User: The target is a CoA-binding domain-containing protein from unclassified Alphaproteobacteria.

Target sequence: MEKQIKEILSSTKTIAIVGASSNQAKDSFKVMRYLQNSGYKIIPINPFNPGARILDETVCSDLQEVKLRIDLVNVFRPSNETPVIAEQAAKIGTEALWLQLGITNSEARKIAETANIEFIENKCTMQEHKKIFKK

Starting antibody Fv, each chain numbered sequentially: VH: EVQLVESGGGLVQPGGSLRLSCAASGFTLDYGPFHWVRQAPGKGLEWVASIRTLSGRTSYADSVKGRFTISADTSKNTAYLQMNSLRAEDTAVYYCAREVRVYDDSTDGTALIAYWGQGTLVTVSS VL: DIQMTQSPSSLSASVGDRVTITCRASQSYVWSVAWYQQKPGKAPKLLIYSTSNLASGVPSRFSGSRSGTDFTLTISSLQPEDFATYYCQQDFSDPLTFGQGTKVEIK

All structures and outcomes here are predictions, with no experiment behind them.

What does heavy-chain L29N + light-chain D91N do?

Expert: This mutant scores above the start and becomes the best design so far. In CDR-H1, L29 rests against target K6, while asparagine only grazes K6 and S10. In CDR-L3, D91N exchanges a salt bridge with target K13 and a backbone hydrogen bond to target R69 for a backbone hydrogen bond to K13. Heavy-chain R52 gains a salt bridge with target E95, while light-chain F92 and D94 lose their bonds to R69. These mixed changes do not clearly explain the gain.

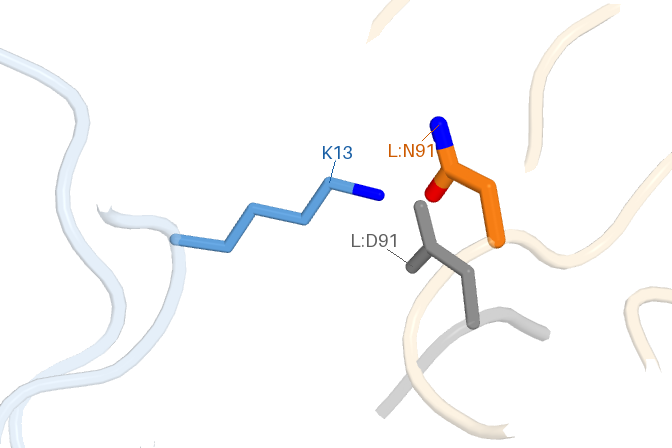
Light-chain D91N beside target K13, with the old side chain gray, the new one orange and the target blue. The close-ups each come from a single predicted structure, whose polar contacts are dashed; only those that persist from model to model count as bonds in the text.

User: What about adding heavy-chain L112T + light-chain F92L?

Expert: Predicted binding is improved, and both mutations are kept. In CDR-H3, L112T gives up packing against target K13. Light-chain F92 lies against target L68, whereas leucine makes a backbone-to-backbone hydrogen bond with target R69. The pose shifts: light-chain N91 also bonds to R69, light-chain W31 meets L68 and heavy-chain A111 meets target S11, although heavy-chain R52 and R101 lose polar contacts. A better seating of CDR-L3 may outweigh those losses.

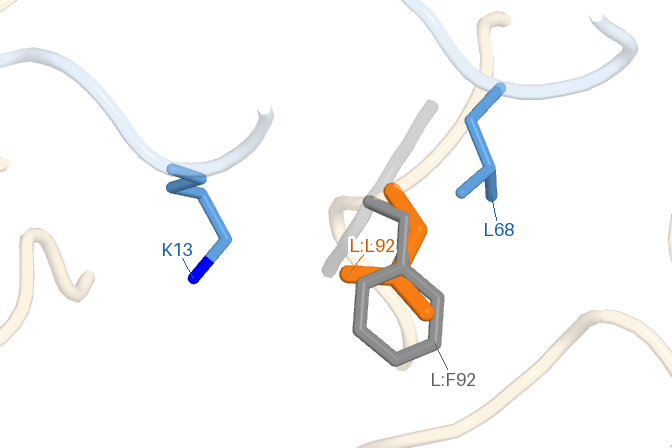
Light-chain F92L with target K13 and L68.

User: How does heavy-chain Y103A + light-chain L92I fare?

Expert: It ranks lower than the best design so far. Alanine removes the CDR-H3 ring that touches target F133. Isoleucine only brushes target L68 and R69, and the hydrogen bonds from light-chain positions 91 and 92 to R69 disappear. Branching close to the backbone may fit this loop poorly. Heavy-chain R52 gains salt bridges with target D71 and E95, apparently too little to compensate.

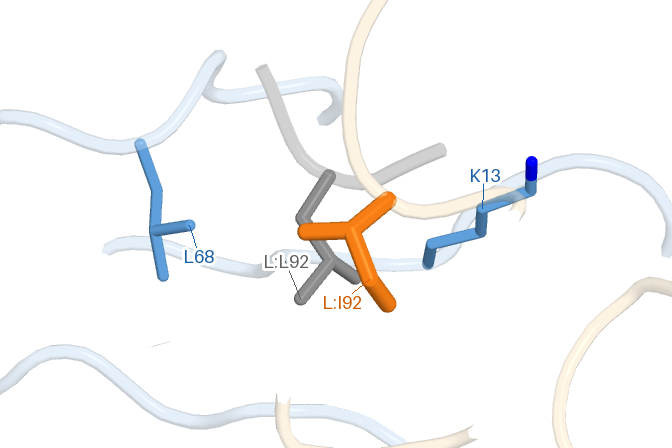
Light-chain L92I with target K13 and L68.

User: And heavy-chain R52I + light-chain L92F?

Expert: The predicted effect is strongly negative, and the antibody cannot be placed reliably. Before the change, R52 in CDR-H2 lies against target R69 and E95, and light-chain L92 bonds to the R69 backbone. Earlier designs dock with phenylalanine at 92, which casts suspicion on losing the arginine, but this pair does not isolate it.

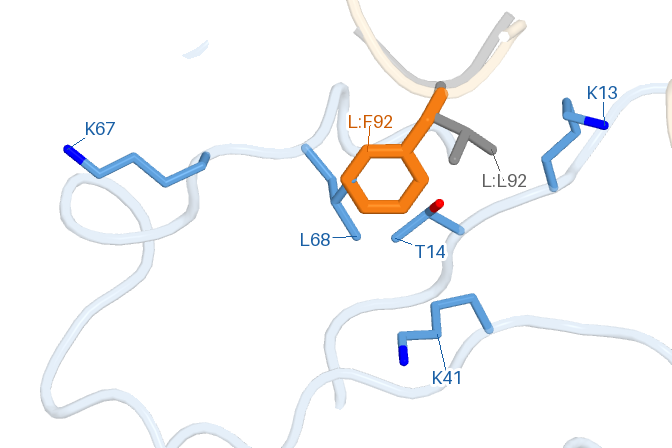
Light-chain L92F laid onto the earlier design's pose, near target K13, K41, K67 and L68.

User: What happens with heavy-chain R52K + light-chain Y29S?

Expert: This mutant underperforms in silico. Lysine keeps the positive charge and the contact with target E95, but leaves target R69. In CDR-L1, Y29 covers target K67 and L68, while the small serine reaches only L68. Light-chain W31 also loses L68, and light-chain S93 loses its hydrogen bond to the K67 backbone, suggesting a looser hold on this target loop.

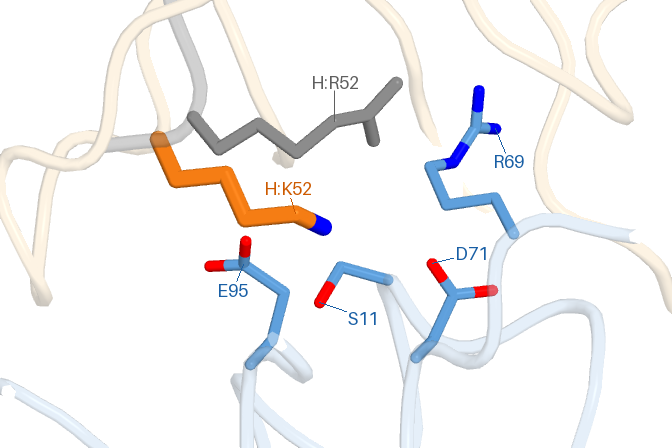
Heavy-chain R52K among target S11, R69, D71 and E95.

User: What does heavy-chain Y103E + light-chain W31Y give?

Expert: It outperforms the best design so far in silico and takes its place. Glutamate at heavy-chain 103 only skims target F133, where tyrosine packed. In CDR-L1, tyrosine retains tryptophan's contacts with target K41 and L68, so a smaller ring seems sufficient. Heavy-chain R101 loses hydrogen bonds to target Y40 and the L9 backbone. The contacts leave the improvement unexplained.

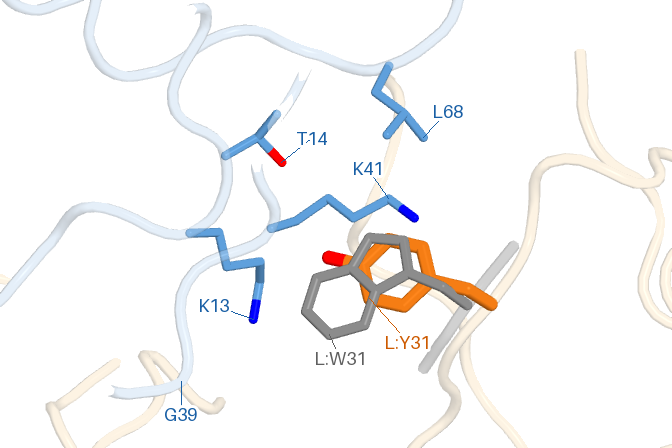
Light-chain W31Y with target K13, T14, G39, K41 and L68.

User: How about heavy-chain R52N + light-chain L92Q?

Expert: It scores far below the best design so far. The old residues both touch target R69, and R52 also touches target E95, but neither amide keeps a stable contact. The pose moves, and heavy-chain A111 loses its backbone hydrogen bond to target K13. Changing both neighbors of R69 may unseat the antibody.

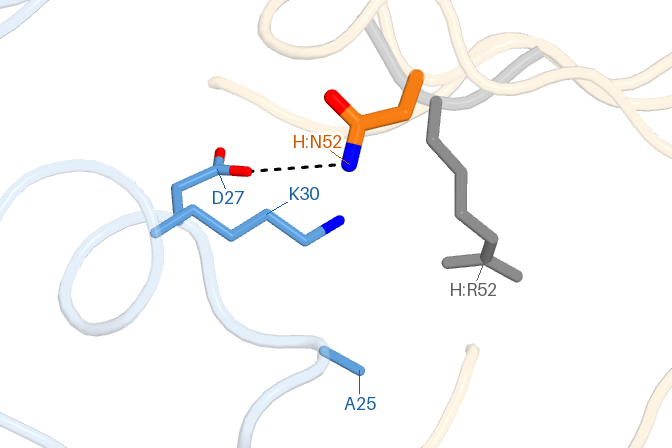
Heavy-chain R52N, with the old binder laid onto the new pose, near target A25, D27 and K30.

User: And heavy-chain R52H + S55Y?

Expert: Predicted binding is reduced. Histidine touches target E95 but no longer target R69. Tyrosine replaces serine's hydrogen bond to E95 with packing against target E118. Heavy-chain Y31 and L54 pick up packing too, but this may be a poor exchange for the original polar fit around E95.

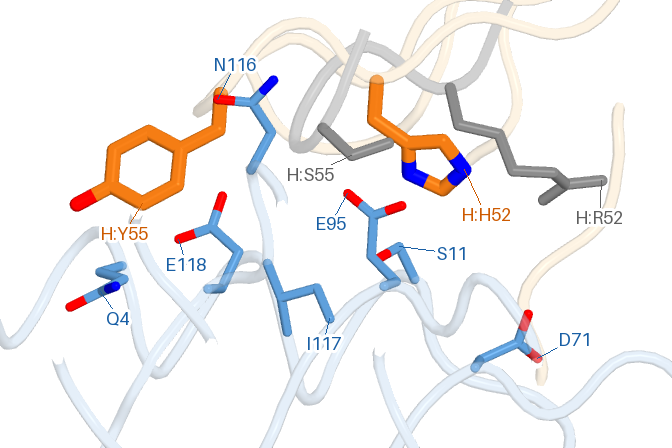
Heavy-chain R52H + S55Y with target residues including Q4, E95 and E118.

User: What comes of heavy-chain A111E + light-chain L96Y?

Expert: The mutant ranks much lower, with no dependable docking arrangement. Heavy-chain A111 sits against target S11 and bonds through its backbone to target K13, while light-chain L96 hardly reaches target R69. Both replacements are larger, so crowding is plausible, though there are no reliable new contacts to confirm it.

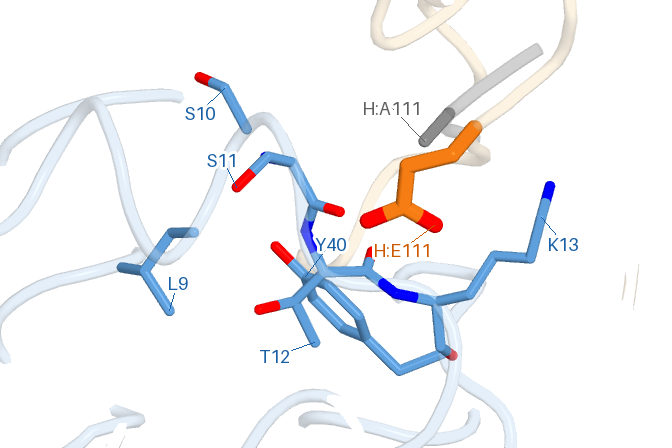
Heavy-chain A111E laid onto the earlier design's pose, near target L9 through K13 and Y40.

User: How does heavy-chain D108S + light-chain L92K compare?

Expert: Predicted binding is sharply reduced, and no trustworthy pose emerges. In the best design so far, heavy-chain D108 touches target S38 and light-chain L92 pairs with the backbone of target R69. Lysine at 92 could be repelled by target K13, K67 and R69, but a cost from D108S cannot be excluded.

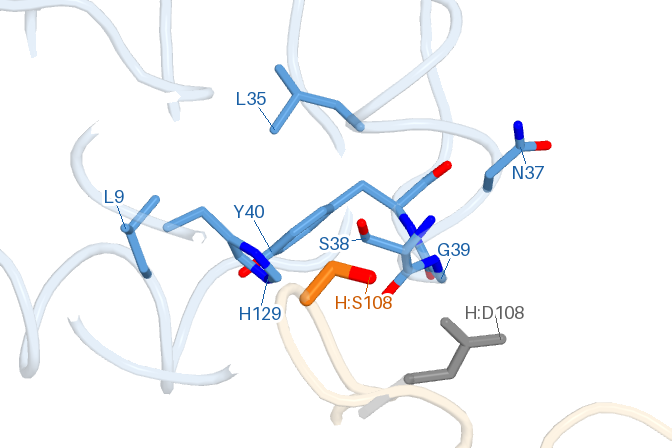
Heavy-chain D108S laid onto the earlier design's pose, near target N37, S38, G39 and H129.

User: What about heavy-chain Y31A + T107W?

Expert: The predicted effect is negative. Alanine still touches target E7, as tyrosine does, and tryptophan extends position 107 from target F133 to N37 and S38 as well. The lost ring may bury less of the helix around E7, or the added one may fit awkwardly. The contacts do not settle which.

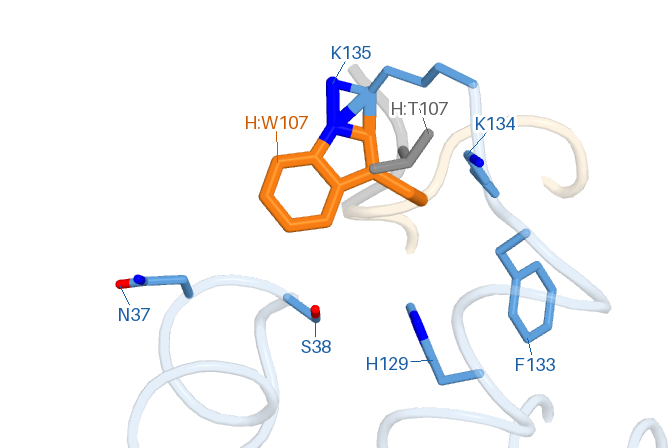
Heavy-chain T107W with target N37, S38, H129 and F133.

User: And heavy-chain Y31N + R101W?

Expert: It underperforms by a wide margin in silico. Both positions keep their partners, target E7 for 31 and target S10 and F133 for 101. Heavy-chain D108 gains contacts with target S38, H129 and K134, but heavy-chain A111 loses its backbone hydrogen bond to target K13. The bulky tryptophan may rearrange CDR-H3, although losing Y31 could also contribute.

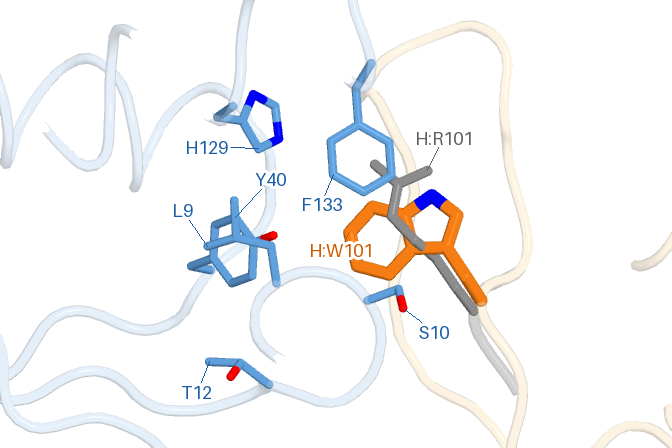
Heavy-chain R101W with target S10, T12, Y40 and F133.

User: What does heavy-chain D108G + I113V do?

Expert: Predicted binding is essentially unchanged, so the best design so far stays. Glycine keeps only a faint version of aspartate's contact with target S38, while heavy-chain T107 gains a backbone-to-backbone hydrogen bond with target G39. Neither residue at 113 engages the target consistently. The D108 side chain appears dispensable here, which points toward L92K as the trouble in the earlier D108S mutant.

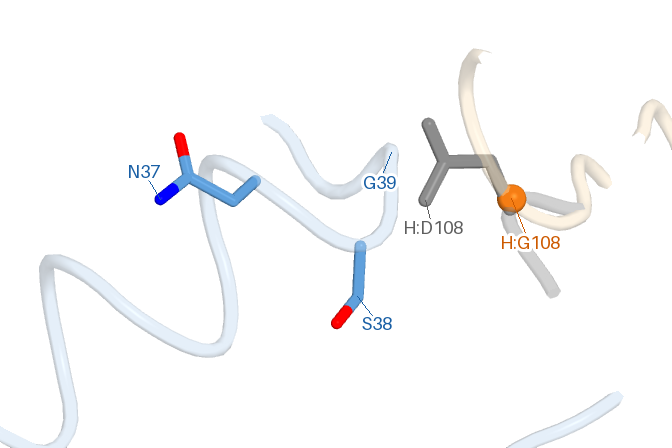
Heavy-chain D108G with target N37, S38 and G39.

User: How does heavy-chain S55H + light-chain D94W fare?

Expert: It scores below the best design so far. Histidine trades serine's hydrogen bond to target E95 for one to E118, and lies along target N116 to E118. Tryptophan rests on target R69 but cannot form aspartate's salt bridge. Heavy-chain E99 gains a salt bridge with R69 as heavy-chain R52 loses its packing there. The original polar pairings seem to suit this site better than added bulk.

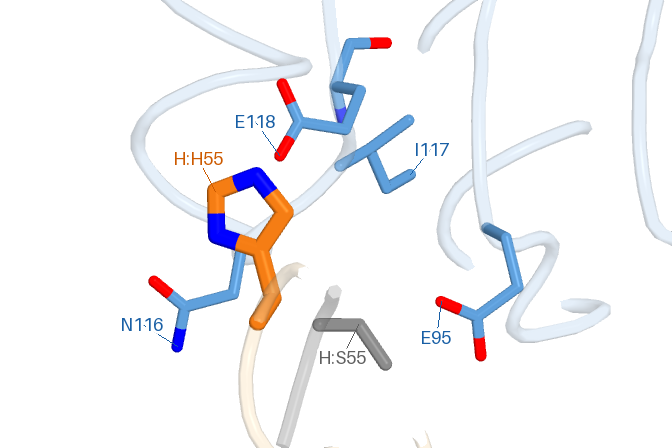
Heavy-chain S55H with target E95, N116, I117 and E118.

User: Which design is best overall?

Expert: The one carrying heavy-chain L29N + Y103E + L112T and light-chain W31Y + D91N + F92L. It ranks far higher than the start, and its interface is predicted with confidence.

Final sequence: VH: EVQLVESGGGLVQPGGSLRLSCAASGFTNDYGPFHWVRQAPGKGLEWVASIRTLSGRTSYADSVKGRFTISADTSKNTAYLQMNSLRAEDTAVYYCAREVRVEDDSTDGTATIAYWGQGTLVTVSS VL: DIQMTQSPSSLSASVGDRVTITCRASQSYVYSVAWYQQKPGKAPKLLIYSTSNLASGVPSRFSGSRSGTDFTLTISSLQPEDFATYYCQQNLSDPLTFGQGTKVEIK

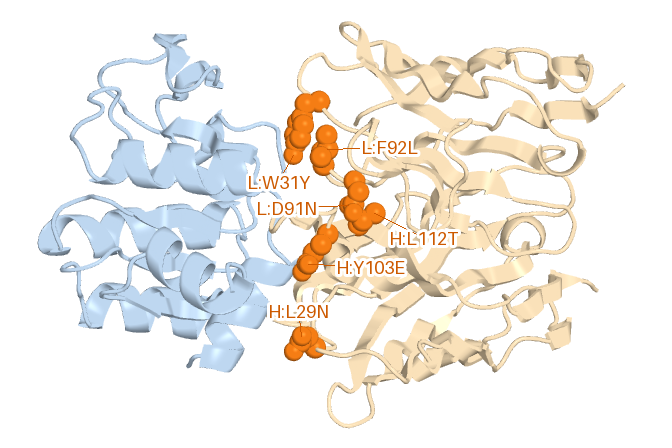
The whole final complex, with the target pale blue, the binder pale orange and side chains that differ from the start as orange spheres.

User: What does this target want from a binder?

Expert: The mutations come in pairs, so preferences at single positions are inferences. At the target's K67 to R69 loop, the predictions favor hydrogen bonds from light-chain N91, L92 and S93, with an acid at 94 to pair with R69. Tyrosines at light-chain 29 and 31 cover target K67, L68 and K41.

Around target E95, they favor arginine at heavy-chain 52, despite the like charge of target R69 nearby, and a small hydroxyl side chain at 55. Heavy-chain R57, never varied, adds a salt bridge to E95 and hydrogen bonds to the target backbone. Along target E7 to K13, they favor heavy-chain tyrosine at 31, arginine at 101 and a small residue at 111 whose backbone can reach K13. Heavy-chain 29, 103 and 112 accept polar residues.

The predictions argue against replacing heavy-chain R52, putting isoleucine, glutamine or lysine at light-chain 92, and introducing large rings at heavy-chain 55, 101 or 107 or light-chain 94 or 96, even where they add packing.